# Designing a minibinder for Clitocypin-2

The target is Clitocypin-2 from *Clitocybe nebularis*: MASLEDGIYRLRAVTTHNPDPGVGGEYATVEGARRPVKAEPNTPPFFEQQIWQVTRNADGQYTIKYQGLNTPFEYGFSYDELEPNAPVIAGDPKEYILQLVPSTADVYIIRAPIQRIGVDVEVGVQGNTLVYKFFPVDGSGGDRPAWRFTRE

The starting binder is: GRPPTPEEIEAQFREFRKQLATMIAGYAAYLEFMRAVEEYRRRGGRGYFEYMGRRYTPAQLRRKYRWYVRWARELPRTLEQLARMLERILRQ

Here is the predicted structure of the unmutated complex.
Amino acid sequence: MASLEDGIYRLRAVTTHNPDPGVGGEYATVEGARRPVKAEPNTPPFFEQQIWQVTRNADGQYTIKYQGLNTPFEYGFSYDELEPNAPVIAGDPKEYILQLVPSTADVYIIRAPIQRIGVDVEVGVQGNTLVYKFFPVDGSGGDRPAWRFTRE
Amino acid sequence: GRPPTPEEIEAQFREFRKQLATMIAGYAAYLEFMRAVEEYRRRGGRGYFEYMGRRYTPAQLRRKYRWYVRWARELPRTLEQLARMLERILRQ
């Protein structure tokens, strides 16, 4: 099982039970510094704001930093407080666990490494905003939010 | 498999229309960008390119232009995929 190589990626919202939904889709998109990360189509004008530098750190966790055309950035996936449906913020980068969905080559669950008893905290979508979703750890094989990482 | 309900077919048509509308909006934005680039070149093509409240160096503009051209180059494939999606809906 290979870890995700460091690189520049676009991140498409999918789910573990439907990891290849076909045409269209919504992608992690920077609206602005310290604002919620949005889910938008991969079309003009959004698509230039959908480029992320993904880097594995020494502890095996990842930062997901926005790679803008005209803005060298230290903003990335971040949060203030982890509550159900709290937005993913484009802020000071936090570290995440990327767990490969077993039947895929490029689909990962993005999990916050915060140890909360009985729950997993995972990046998903509500409306057109990336949010933190809480799931019981005893999950009975339910569908989970996931992301296809496509190298730019 | 099991044939879809009328409600499921209707939802598939809504998704198709959403994808088509999204592509049309993207193409309109692409054309607007290309028109802005043409204007910039007509005025000499020097200095910063200003677009949608942002400034781009010539190098940044070249990279942005490449992304827009690449996106537009994929449109026939996207249209083919949409046509196949519509065909699947209609055959149910």

All structures and binding effects described here, however plausible, are computed rather than measured.

## The second helix and its target partners

The first round makes the swap W67E in the binder's second helix, where tryptophan rests against the target's F47, E48, I51 and L69. Predicted binding is greatly reduced, and no reliable bound arrangement emerges. Glutamate probably fails to cover this largely hydrophobic patch, while bringing a negative charge near target E48.

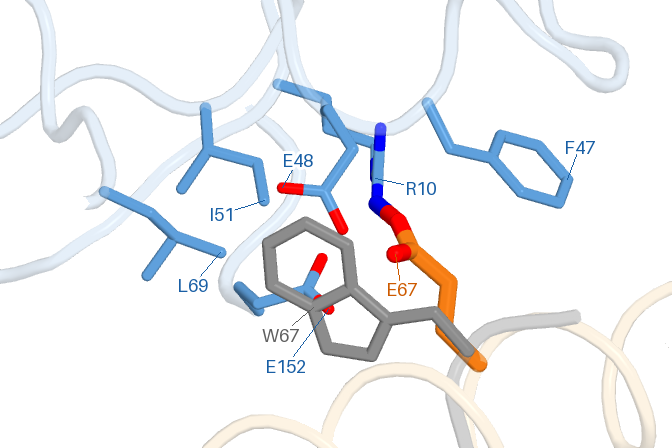
W67E, with the old side chain in gray, the new one in orange, and target residues including F47, E48, I51 and L69 in blue. Each close-up shows one of several predicted models, with close polar atoms joined by dashes; a bond that most other predictions lack is treated as absent in the text.

The starting binder remains the parent sequence, the best design so far. Q81Y replaces a glutamine that touches target V23, and is expected to hurt. Tyrosine touches the same valine while hydrogen bonds shift elsewhere, so the contacts offer no clear explanation.

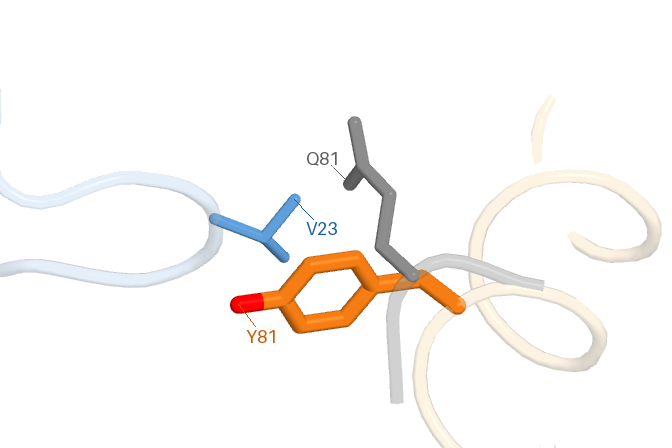
Q81Y beside target V23.

## Around the target's prolines and V23

Next comes A29L+R54H+W67R. Binder A29, in the first helix, touches target P44; R54, on a strand, grazes target N70; and W67 covers the hydrophobic patch. Predicted binding is essentially unchanged, and the parent sequence stays.

Leucine reaches both P44 and P45 on the target, while arginine retains contact with F47, I51 and L69. Its long side chain may partly stand in for tryptophan, or a gain from leucine may mask a loss.

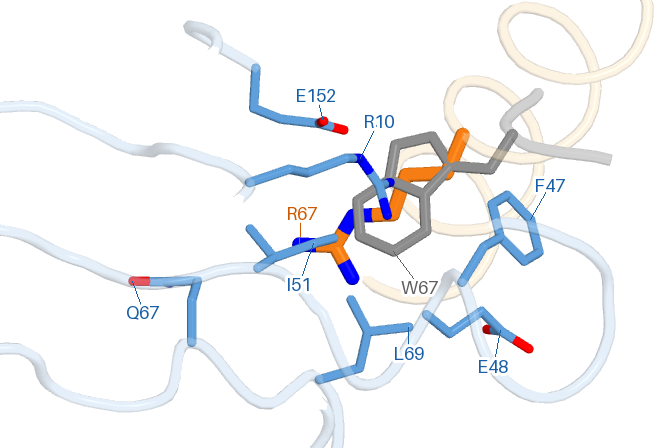
W67R among target residues including F47, E48, I51 and L69.

T22Y+Y30E+R70H alters a threonine against target P41, a tyrosine skimming target P44, and an arginine that forms a salt bridge with target E152 near the positive R10. The result is a far poorer predicted binder, with no dependable placement on the target. Crowding near P41 or loss of the salt bridge could contribute, but no single swap can be blamed.

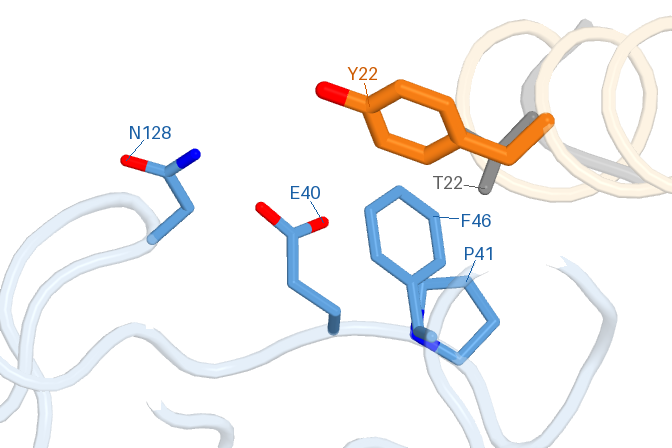
T22Y near target E40, P41, F46 and N128, with the old binder laid onto the new pose.

Q19K changes a first-helix glutamine at the fringe of target V23, G24 and G25. It leaves predicted binding about the same and is not kept. Lysine settles against V23 and hydrogen bonds to its backbone, but binder R55 loses its backbone hydrogen bond to target N70. Gains and losses may cancel.

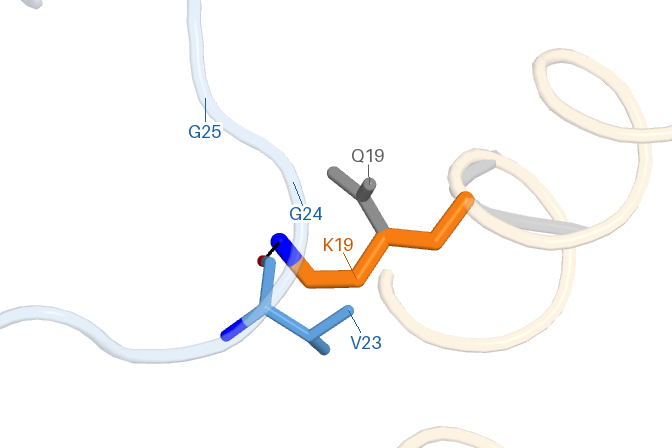
Q19K beside target V23, G24 and G25.

## The middle of the second helix

In Q60H+W71L+T78L, all the swaps lie on the second helix. Binder Q60 touches target L69 and hydrogen bonds to its backbone, W71 lies against target T43, P44 and F47 and bonds to the N42 backbone, and T78 brushes target V23.

Predicted binding is sharply reduced, and the complex cannot be modelled with confidence. Leucine lacks tryptophan's broad ring and side-chain hydrogen bond donor, making W71L a plausible cause, though this round does not isolate it.

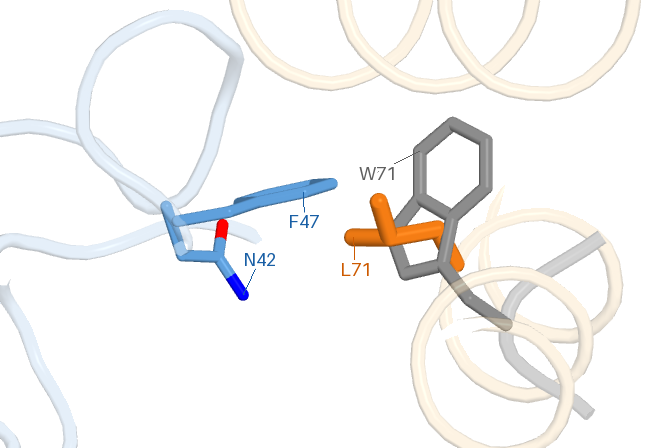
W71L near target N42 and F47, with the old binder superimposed on the new pose.

V69I enlarges a binder valine that has no consistent partner on the target. Predicted binding is effectively unchanged, so valine stays. Isoleucine finds no lasting contact either, which probably explains why the extra carbon matters little.

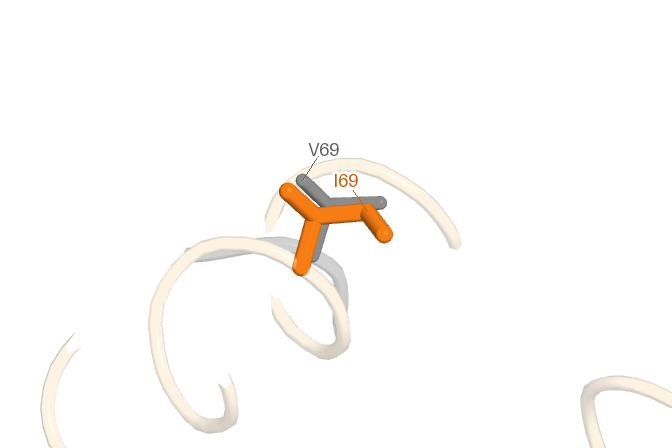
V69I, with no target residue close enough to be drawn.

W67Q returns to the tryptophan covering target F47, E48, I51 and L69. This swap is expected to hurt. Of those partners, glutamine keeps only F47, and binder Q60 loses its hydrogen bond to target L69. Since a neutral replacement also suffers, lost coverage of the patch probably matters in addition to charge.

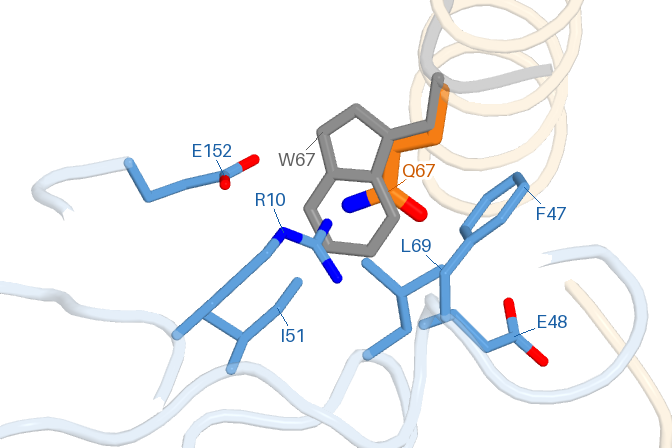
W67Q among target residues including F47, E48, I51 and L69.

Q60F replaces the glutamine bonded to the backbone of target L69, and gives a poorer predicted binder. Phenylalanine lies against target L69 and N70 but cannot make that hydrogen bond, and binder Y68 and W71 both lose contact with target F47. The bond may help seat the helix.

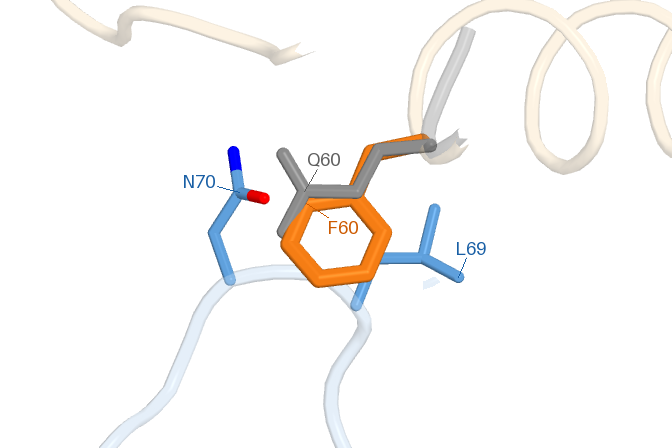
Q60F beside target L69 and N70.

## Both helices against the target's loops

Still working from the starting binder, the next round makes M23Q+A29I+M85R. Binder M23 has no regular target contact, A29 touches target P44, and M85 only grazes target V23. Predicted binding is improved, and all three swaps enter the parent sequence.

Isoleucine spans target P44 and P45, arginine touches target V23 and hydrogen bonds to its backbone, and glutamine just reaches target T43. Fuller coverage of the nonpolar proline rings and the new hydrogen bond are both plausible contributors, but their effects cannot be separated.

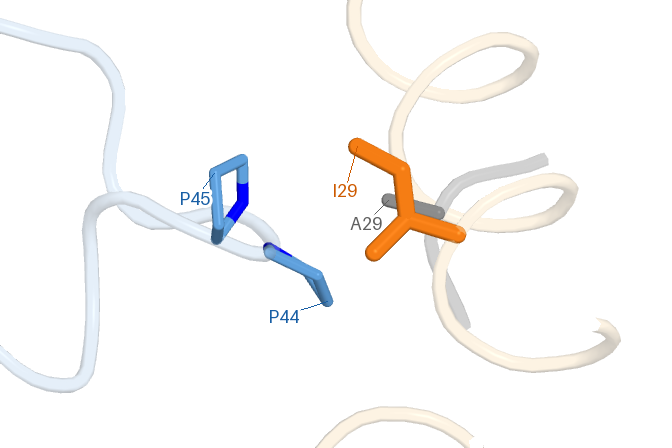
A29I beside target P44 and P45.

R63Y replaces a second-helix arginine resting on target L69. It is expected to help slightly and is carried forward. Tyrosine keeps that contact and adds a hydrogen bond to the backbone of target Q67. Its ring and hydroxyl may suit this mix of nonpolar side chain and exposed backbone, although binder K64 and W67 lose touch with L69.

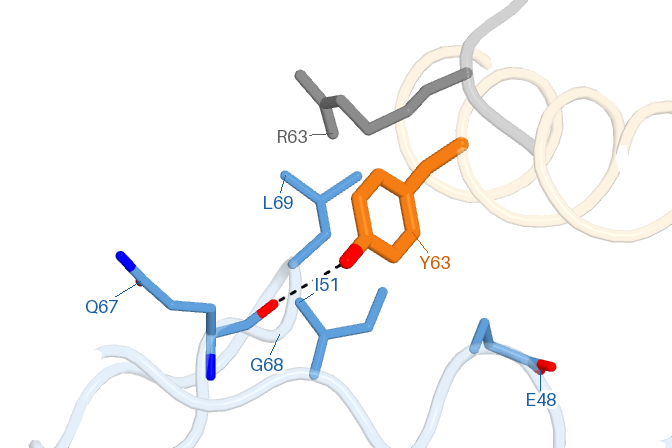
R63Y near target E48, I51, Q67, G68 and L69.

G26S adds a side chain where a first-helix glycine lightly meets target T43 and P44. Predicted binding is reduced, so glycine stays. Serine hydrogen bonds to T43 and the P44 backbone, but binder I29 loses both proline contacts and binder W71 loses its bond to target N42. Even a small side chain may wedge these surfaces apart, costing more than its hydrogen bonds return.

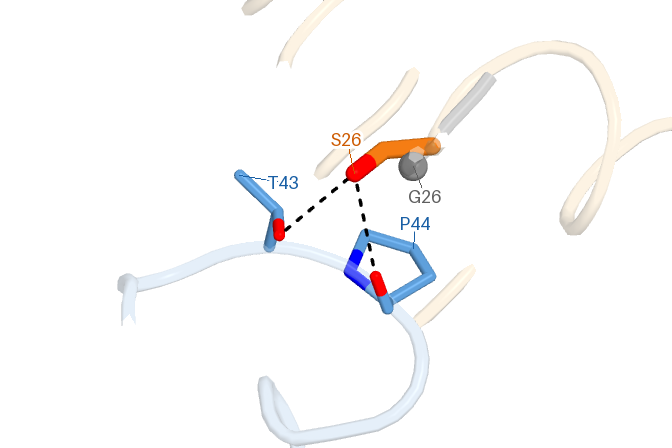
G26S beside target T43 and P44.

## Around the target's E48

K64N removes a second-helix lysine that forms a salt bridge with target E48. The variant is a poorer predicted binder and is set aside. Asparagine touches E48 without pairing charges, and binder Y63 loses its contacts with target Q67 and L69. A short polar side chain may support the neighbouring packing less well.

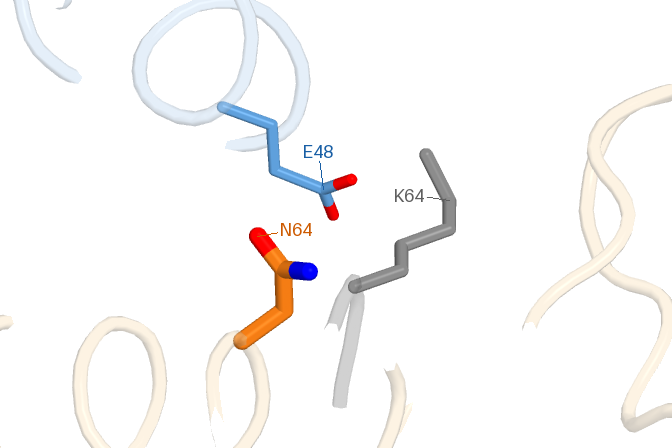
K64N beside target E48.

K64L removes the same lysine and its salt bridge to target E48. Predicted binding is slightly improved, and the swap joins the parent sequence. Leucine itself only brushes target L69, but binder R54 now pairs with E48, binder M52 meets target P45, and binder R55 regains its bond to target N70. The hydrogen bonds from binder Y63 and W71 are lost.

The lysine's charge therefore appears dispensable. Leucine and lysine both favor helices and offer more nonpolar surface than asparagine, which could explain the ranking.

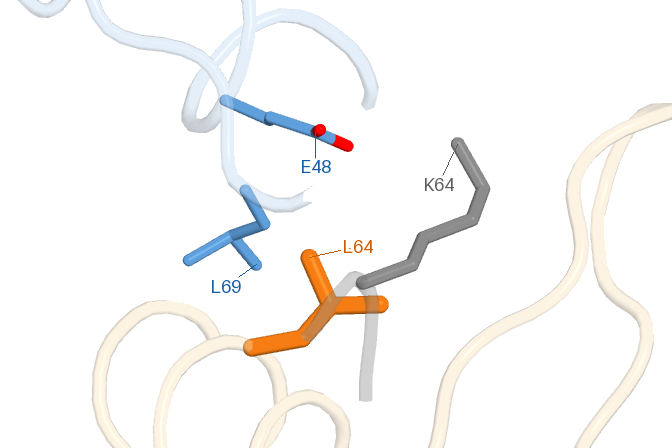
K64L near target E48 and L69.

## The whole interface

The best design carries M23Q+A29I+R63Y+K64L+M85R and is a far better predicted binder than the start, with a confidently modelled interface.

Its sequence is: GRPPTPEEIEAQFREFRKQLATQIAGYAIYLEFMRAVEEYRRRGGRGYFEYMGRRYTPAQLRYLYRWYVRWARELPRTLEQLARRLERILRQ

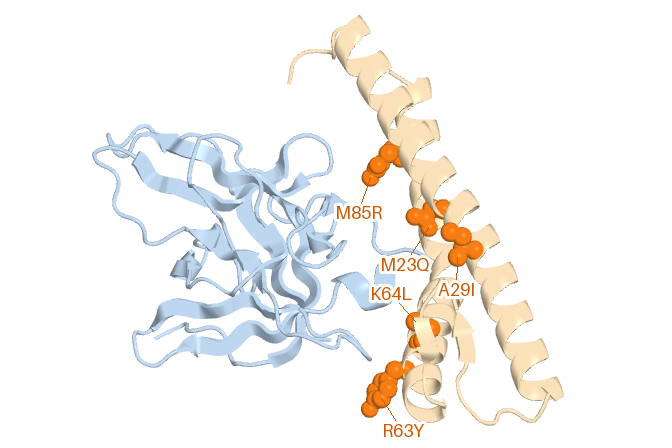
The final complex, with the target in pale blue, the binder in pale orange, and side chains that differ from the start as orange spheres.

The predictions favor an aromatic core on the binder's second helix: W67 over target F47, I51 and L69, with Y68 and W71 against target P44 and F47. Beside it, they prefer a hydrogen-bonding glutamine at binder position 60 and, by small margins, tyrosine at 63 and leucine at 64. On the first helix they favor glycine at 26 and possibly a larger hydrophobic residue at 29, though the evidence for isoleucine comes from combined swaps.

Around this core, binder K18, R54 and R70 form modelled salt bridges with target E26, E48 and E152, respectively, suggesting that positive side chains suit the rim. The predictions disfavor glutamate or glutamine at binder position 67, asparagine at 64, phenylalanine at 60 and tyrosine at 81. They also argue against adding hydrogen bonds at the expense of close packing on the target's prolines.